Side-chain recognition between a minibinder and a Clostridium acetyltransferase

The target is a GNAT family N-acetyltransferase from Clostridium, or possibly one domain of it: MSVKIKDVTQKNWREVEKLRVGENQRAFIEPNSYSLAQSCFEPEWKSVALYCDNLLVGYAMYGMEKTKGNVWIDRFMIDKDFQGKGYGSQCIKALINHVKNIYNCNEIRLSTHLNNKFAQKFYEKVGFKINGEIDSNEQVMIIKNI

The starting design is a minibinder of 76 residues: RSRYNPNMPELTPGEKQEMTDFVKALIEKIKKVPNPDARFKLLAAAYIVLHTLEEGDDATAQQVLQMLIPGYEAEQ

Co-folded model of the target and the binder:
């Protein structure tokens, strides 16, 4: 399985916008439409398209937040039609390496809704750990020594 | 790290049409912006507003338009 992380460009942004999580997941992540627009106006946030075997399967947004300088994967989604096939695991691992190399950081943060136990277990298997912080009513998880 | 509000009020059909017309006119002005990186970002945001209005995602349309034109108010 080949994972490629590409910029969002004039050629692919419409297809990135069309990616959707399942109906039962919509409460846990902003629409890609909102996130794409956010990254256009907030330069600390970078949007990327996630490809597996030359197929567009997902979207992520990452950056270094201004207040404390922490590095975050702030949005991460795999389209509903590509879920449950191992793409999520491969994409998040590739994204961690990508983000690490950009910021030369030893840790990356993300957050999940407190009720999203599936995502919490998914991120734990990748190496993220709950550390007790709450951010905007979401559970913060951190991967360290990367 | 989102200020996204999924519970924005729904737009009336008249408000949707006013917003659509406004954004279509704005797109024509954005096409004349000389810096290509700025032009791309502004066009993407404007097209996102139109697309989300067509899909009935009024919350996203309104919030993206506020990023593009802070203080926008539809006339009744």
């Amino acid at each position: 399985m080949s994972v490629k992380i590409k910029d969002v460009t004039q050629k692919n942004w419409r297809e990135v916008e069309k990616l959707r999580v399942g109906e039962n997941q919509r409460a846990f992540i902003e629409p890609n439409s909102y996130s794409l627009a956010q990254s256009c106006f907030e330069p600390e946030w970078k949007s990327v398209a996630l490809y597996c075997d030359n197929l567009l399967v997902g979207y992520a947004m990452y950056g270094m937040e201004k207040t404390k300088g922490n590095v975050w994967i702030d949005r991460f989604m795999i389209d509903k039609d590509f879920q449950g096939k191992g793409y999520g695991s491969q994409c998040i691992k590739a994204l961690i390496n990508h983000v690490k190399n950009i910021y030369n950081c030893n840790e990356i943060r993300l957050s999940t809704h407190l009720n999203n136990k599936f995502a919490q277990k998914f991120y734990e298997k990748v190496g993220f750990k709950i550390n007790g912080e709450i951010d905007s009513n979401e559970q913060v998880m951190i991967i360290k020594n990367i | 790290r989102s200020r996204y509000n999924p519970n924005m009020p729904e737009l009336t059909p008249g408000e949707k049409q006013e917003m659509t017309d406004f954004v279509k006119a704005l797109i024509e002005k954005i096409k004349k912006v000389p810096n290509p990186d700025a032009r791309f970002k502004l066009l993407a945001a404007a097209y996102i507003v139109l697309h989300t209005l067509e899909e009935g995602d009024d919350a996203t349309a309104q919030q993206v338009l506020q990023m593009l034109i802070p203080g926008y108010e539809a006339e009744q």

The site centres on a helical surface of the target bearing Trp13, Tyr34, Ala37 and Phe41, which meets the binder's second and third helices. The binder's N-terminal loop runs past target Glu30 and Pro31 and brings its Arg1 to the strand residues around target Trp72 and Asp74. All structures and outcomes here are computed predictions, assessed at the interface rather than measured. Each trial mutates the working design, the best one so far.

The first trial is p.Tyr4Leu, in the N-terminal loop, where binder Tyr4 rests against target Glu30, Pro31 and Tyr34 and has a backbone hydrogen bond with Tyr34. Computed binding goes down. Leucine lies against target Ala27 and Glu30, the backbone bond moves to Glu30, and nearby loop contacts rearrange. The smaller side chain probably cannot span the surface that the ring covers.

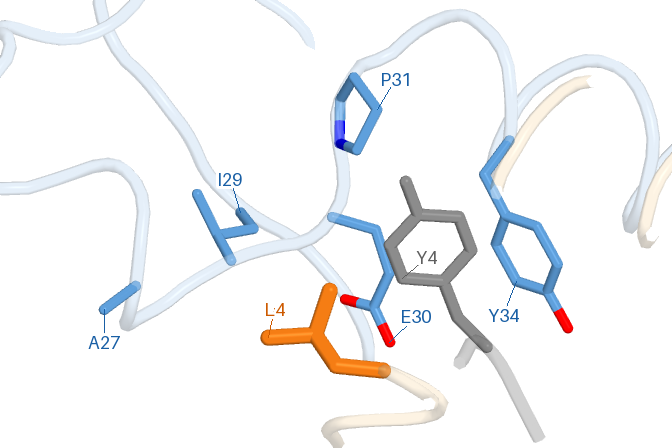
Binder p.Tyr4Leu near target Ala27, Glu30, Pro31 and Tyr34, with the old side chain gray, the new one orange and target residues blue. Each close-up shows one of several predicted models, with close polar atoms joined by dashes; the text goes by what most predictions agree on, which may be fewer bonds.

With p.Tyr4Arg, the same ring over target Glu30, Pro31 and Tyr34 becomes a flexible cation. Computed binding drops sharply. Arginine keeps only the contact with Glu30, which suggests that a complementary charge does not make up for leaving the proline and tyrosine rings.

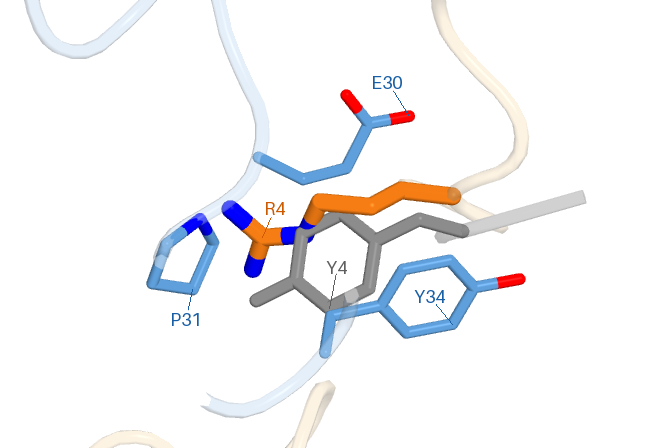
Binder p.Tyr4Arg with target Glu30, Pro31 and Tyr34.

In the second helix, p.Leu42Ala shortens a binder residue that only grazes target Phe41. The result is lower computed binding. Alanine has no stable target contact, and the binder's loop loses backbone hydrogen bonds to target Gln38 and Tyr34. The leucine may help seat the helix despite its marginal contact.

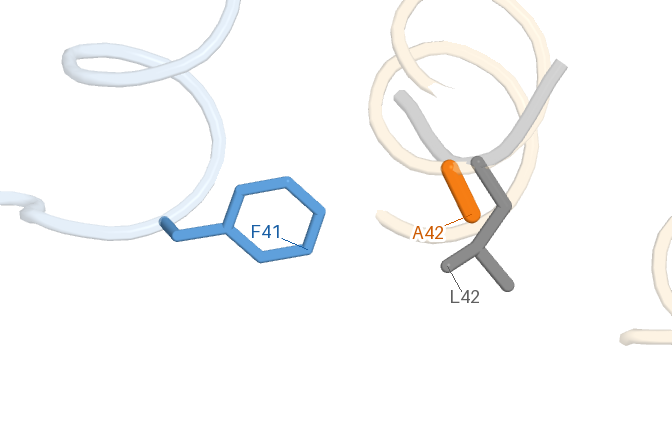
Binder p.Leu42Ala beside target Phe41.

The mutation p.Ile48Lys puts a charge where the binder's isoleucine presses on target Trp13 and Ser33. Computed binding falls steeply, and the binder can no longer be placed reliably. A likely cause is the cost of burying an ammonium group in a space suited to branched hydrocarbon.

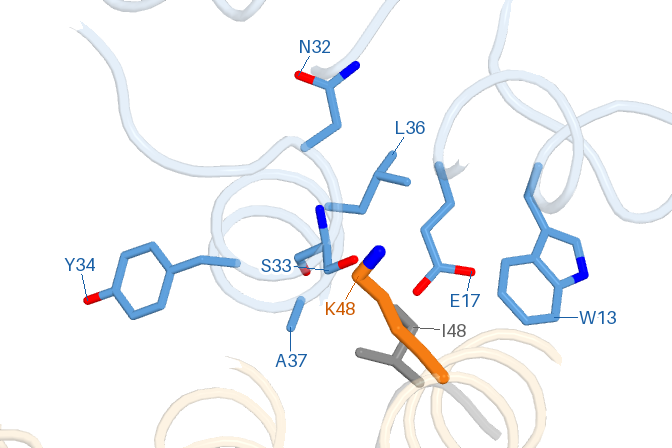
Binder p.Ile48Lys, laid onto the working design's pose, near target Trp13, Ser33 and Ala37.

In the third helix, p.Gln63Tyr replaces a binder glutamine that lies against target Tyr34. This sends computed binding far down, leaving no dependable arrangement of the complex. Two tyrosines can stack, but here the rigid ring may not fit where a flexible amide side chain does.

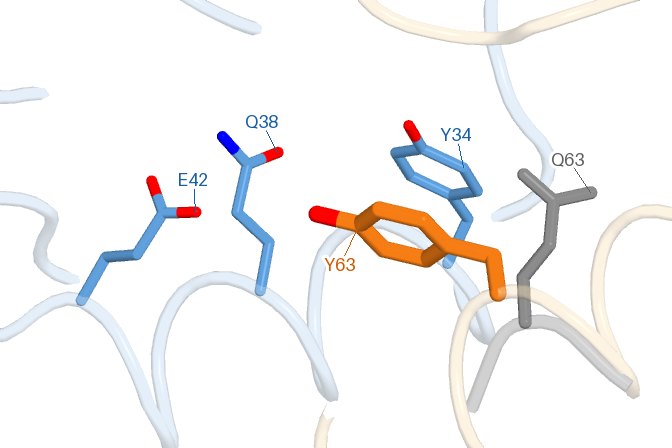
Binder p.Gln63Tyr with target Tyr34, Gln38 and Glu42.

Next door, p.Val64Tyr enlarges the binder residue that touches target Ala37. Computed binding goes down heavily, and the binder's position becomes uncertain. Valine facing alanine lets helices approach closely, and a tyrosine would plausibly wedge them apart.

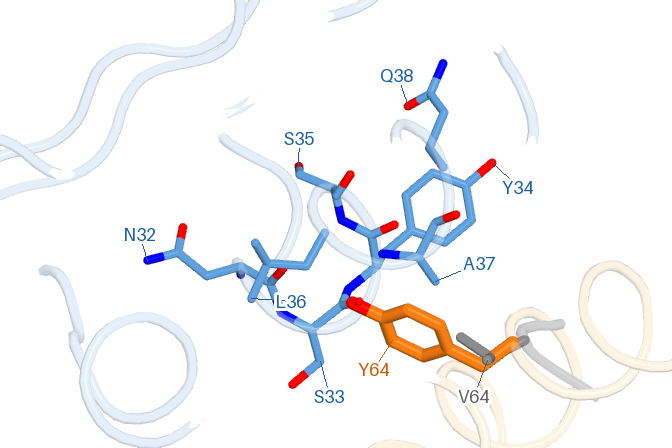
Binder p.Val64Tyr, laid onto the working design's pose, near target Ser33, Tyr34 and Ala37.

Back in the loop, p.Tyr4Asn substitutes a small amide for the ring covering target Glu30, Pro31 and Tyr34. There is a large fall in computed binding, with no trustworthy geometry from which to read contacts. Taken with leucine and arginine, asparagine suggests that this position depends on tyrosine's broad aromatic shape.

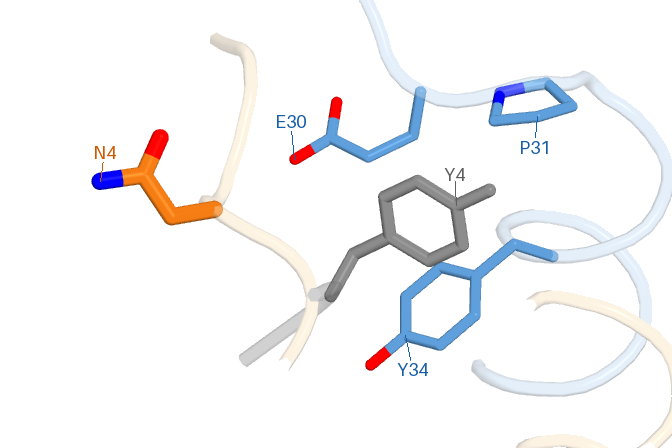
Binder p.Tyr4Asn, laid onto the working design's pose, with target Glu30, Pro31 and Tyr34.

The mutation p.Leu68Arg changes a third-helix leucine that just brushes target Phe41. Computed binding plunges, and the prediction settles on no clear placement. So light a contact hardly explains the loss; the leucine may also support the binder's own hydrophobic packing, which a charge would disturb.

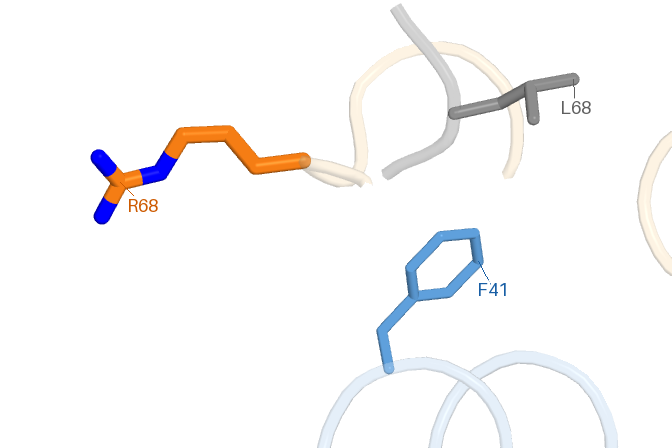
Binder p.Leu68Arg, laid onto the working design's pose, beside target Phe41.

With p.Leu68Tyr, the same leucine at the edge of target Phe41 becomes an uncharged aromatic. Again computed binding goes far down and the docking is unreliable. Charge therefore cannot explain both results, and limited room for a longer side chain seems a better common reason.

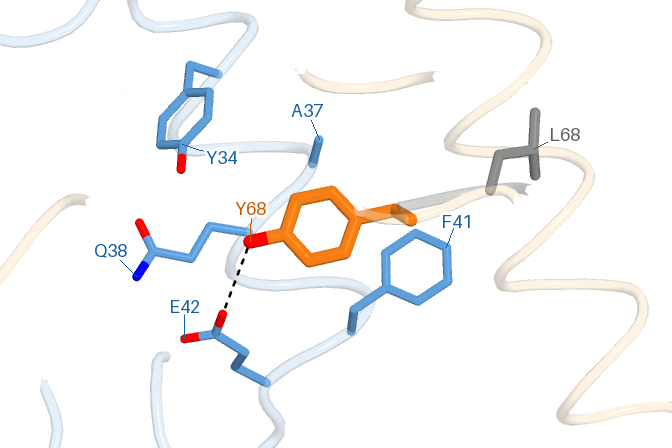
Binder p.Leu68Tyr near target Ala37, Gln38 and Phe41.

In the second helix, p.Glu55Tyr replaces the binder glutamate that forms a salt bridge with target Arg20. Computed binding stays about level, and the mutation is not kept. Tyrosine finds no lasting partner, and some loop contacts disappear. The bridge apparently contributes little, as is common for ion pairs that compete with water.

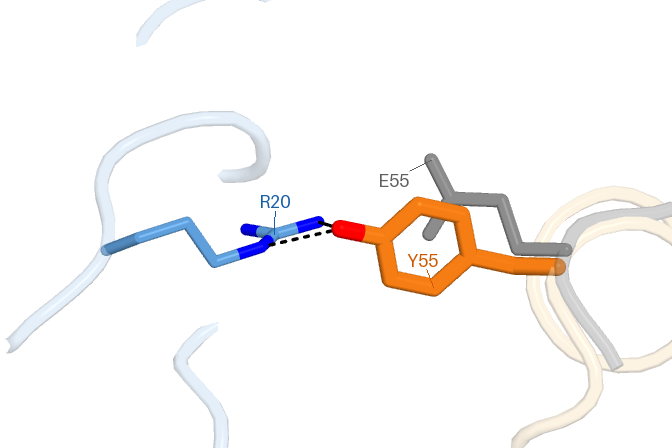
Binder p.Glu55Tyr beside target Arg20.

The mutation p.Phe40Tyr adds a hydroxyl to a binder ring nestled against target Thr9, Gln10 and Trp13. Computed binding declines sharply. Tyrosine retains only Gln10, and binder Ala44 also parts from target Trp13. The hydroxyl probably lacks room or a hydrogen-bond partner, displacing the ring and this end of the helix.

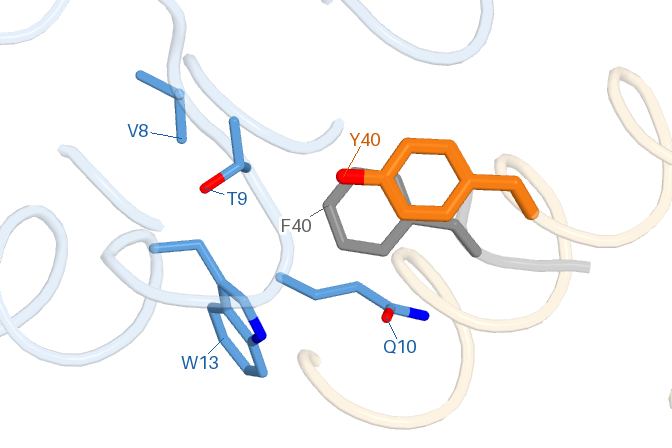
Binder p.Phe40Tyr with target Val8, Thr9, Gln10 and Trp13.

In the N-terminal loop, p.Arg3Ile replaces an arginine in glancing contact with target Tyr34. Computed binding goes down. Isoleucine touches Tyr34 just as lightly, but its binder neighbours lose backbone hydrogen bonds to target Tyr34, Gln38 and Asp74. Branching near the backbone may alter the loop's path, and the lost charge may matter beside the target's acidic residues.

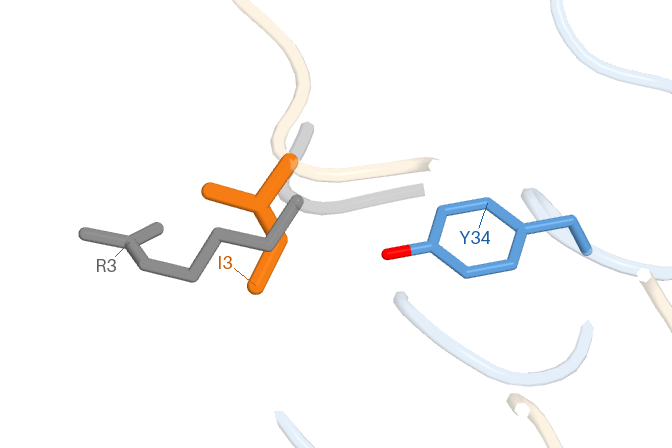
Binder p.Arg3Ile beside target Tyr34.

Still on the starting sequence, p.Ile69Val trims a loop residue just past the third helix that has no persistent target contact. Computed binding goes up, and this variant becomes the working design. Valine also stays clear of the target, while binder Tyr4 loses its backbone hydrogen bond to target Tyr34. The contacts do not explain the gain.

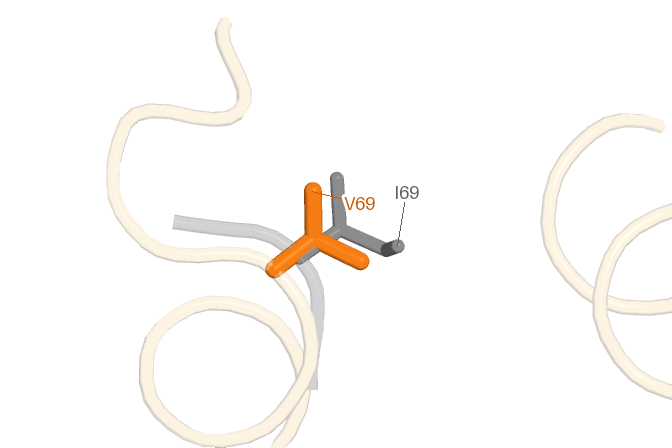
Binder p.Ile69Val, with no target residue close enough to be drawn.

On that background, p.Phe40Met exchanges the ring against target Thr9, Gln10 and Trp13 for a flexible thioether. A steep drop in computed binding follows. Methionine scarcely reaches Gln10, binder Ala44 leaves target Trp13, and binder Leu42 leaves target Phe41. Together with the tyrosine result, this points to a patch that fits a flat, wholly nonpolar ring.

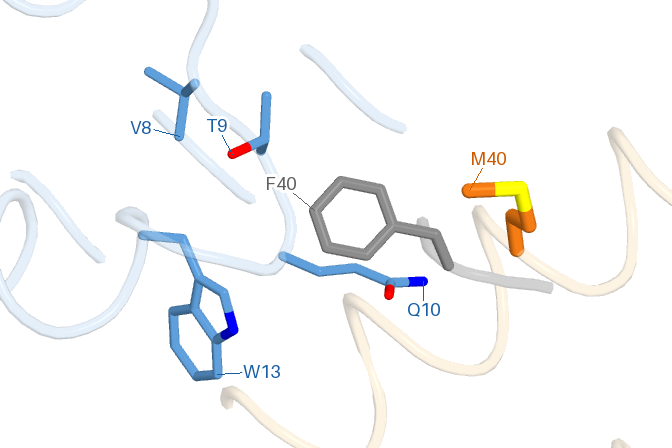
Binder p.Phe40Met with target Val8, Thr9, Gln10 and Trp13.

The mutation p.Glu55Asp shortens the binder acid paired with target Arg20 while keeping its charge. Computed binding rises, and Asp55 joins Val69 in the working design. Aspartate only skims Arg20, binder His51 now leans on target Glu17, and binder Arg1 loses target Glu65. Since tyrosine also gives up the bridge without a gain, the benefit may come from a short acid letting the helix settle differently.

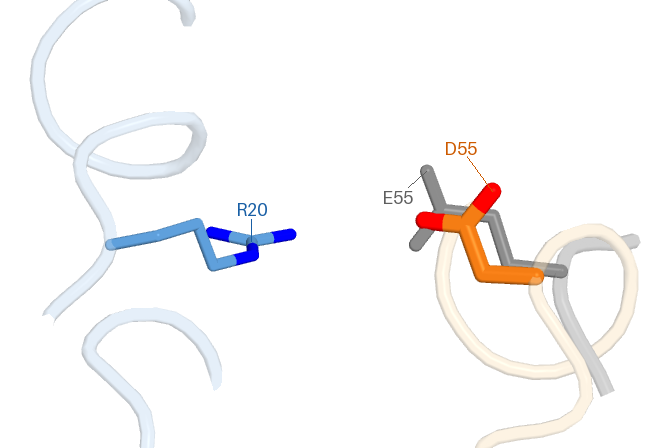
Binder p.Glu55Asp beside target Arg20.

With p.Leu68Val, a smaller branched residue replaces the binder leucine, which in the working design now sits against target Phe41. Computed binding decreases, so leucine stays. Valine still meets Phe41 and binder Val64 gains target Tyr34, but packing is lost between binder Ile48 and target Ala37, and between binder His51 and target Glu17. With larger and smaller replacements both disfavoured, leucine's shape may set how the helices lie together.

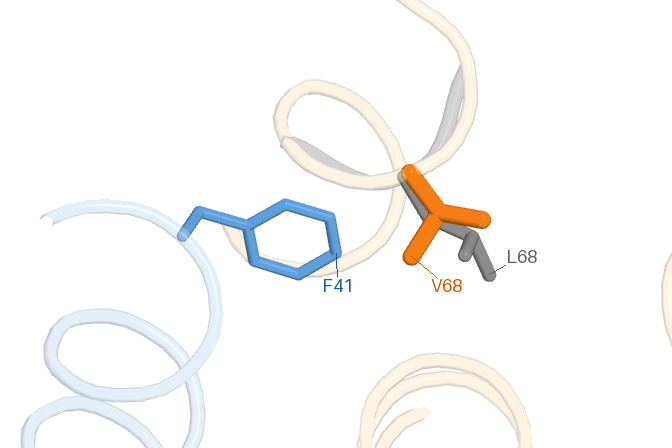
Binder p.Leu68Val beside target Phe41.

In the second helix, p.Ala44Met lengthens a binder residue whose methyl group touches target Trp13. Computed binding goes up, and the mutation is carried forward. Methionine keeps Trp13 and reaches target Leu36, although binder Ile48 loses target Ala37. Its pliable, unbranched chain probably fills hydrophobic space that alanine leaves empty.

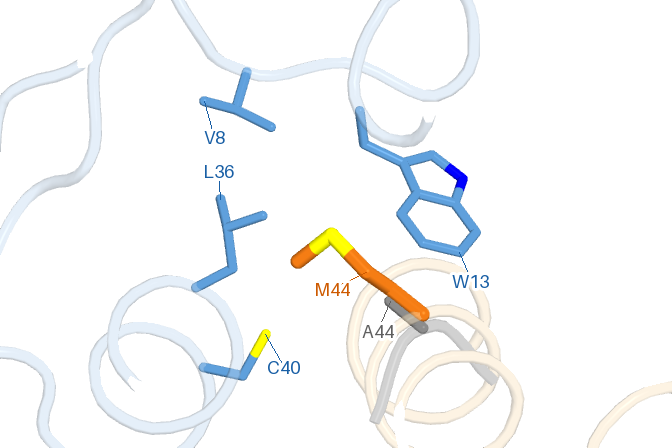
Binder p.Ala44Met with target Val8, Trp13, Leu36 and Cys40.

The mutation p.Lys41Arg swaps one cation for another where the binder lies against target Cys40. Computed binding is essentially unchanged, and lysine is retained. Arginine makes the same contact, so either long side chain seems able to supply it.

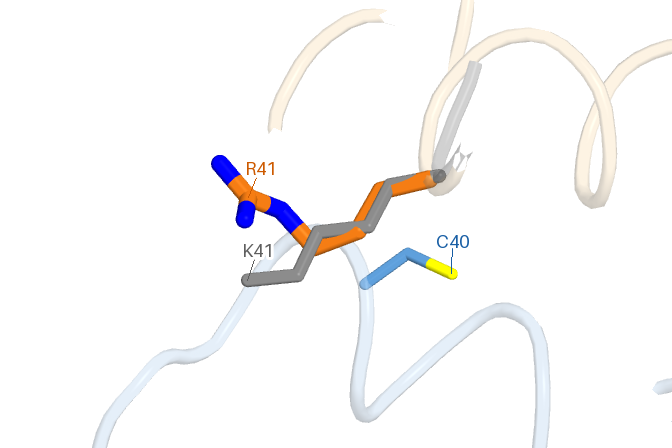
Binder p.Lys41Arg beside target Cys40.

With p.Tyr47Phe, a binder ring resting on target Trp13 loses its hydroxyl. Computed binding holds about steady, and the working design keeps tyrosine. Phenylalanine also rests on Trp13, implying that the ring provides the useful contact.

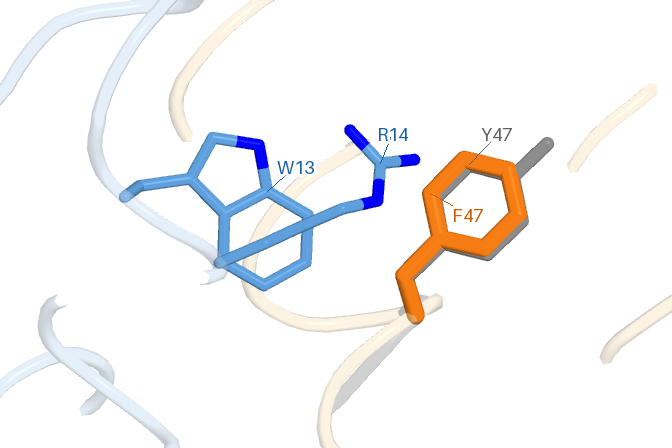
Binder p.Tyr47Phe with target Trp13 and Arg14.

The best design overall is p.Ala44Met + p.Glu55Asp + p.Ile69Val, with computed binding far above that of the start and a confidently predicted interface. Its sequence is: RSRYNPNMPELTPGEKQEMTDFVKALIEKIKKVPNPDARFKLLMAAYIVLHTLEDGDDATAQQVLQMLVPGYEAEQ

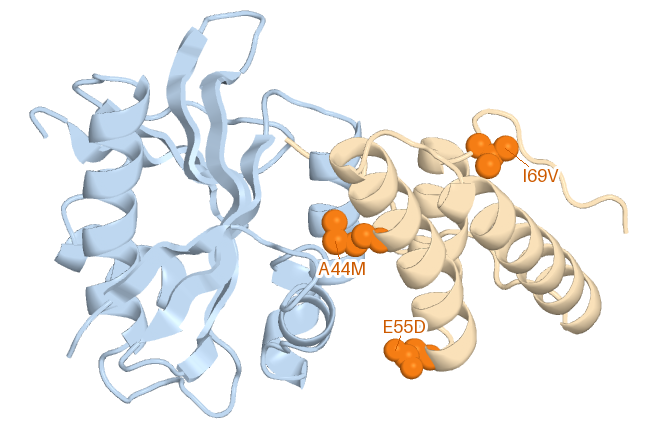
The whole final complex, with the target pale blue, the binder pale orange and side chains that differ from the start as orange spheres.

For this target, the predictions favor closely fitted nonpolar side chains around Trp13. On the binder, that means phenylalanine at 40, isoleucine at 48, an aromatic ring with or without a hydroxyl at 47, and methionine at 44 to reach target Leu36. Along target Tyr34, Ala37 and Phe41, they favor keeping binder Gln63, Val64, Leu68 and Leu42. In the binder's loop they favor Tyr4 over target Glu30, Pro31 and Tyr34, along with Arg3, which pairs with target Glu42 in the final complex. Binder Arg1, His51 and Met67 also sit in the interface, but no trial tests them.

There is more latitude at binder position 41, which accepts lysine or arginine, and at 55, where aspartate is preferred and a salt bridge to target Arg20 appears dispensable. Valine is preferred at 69 without any steady target contact. The changes to avoid in the binder, by these predictions, are a positive charge at 48 or 68, a bulky tyrosine at 63, 64 or 68, shortening the leucine at 42 or 68, and replacing the ring at 4 or 40, where in the case of Phe40 even an added hydroxyl sharply lowers computed binding.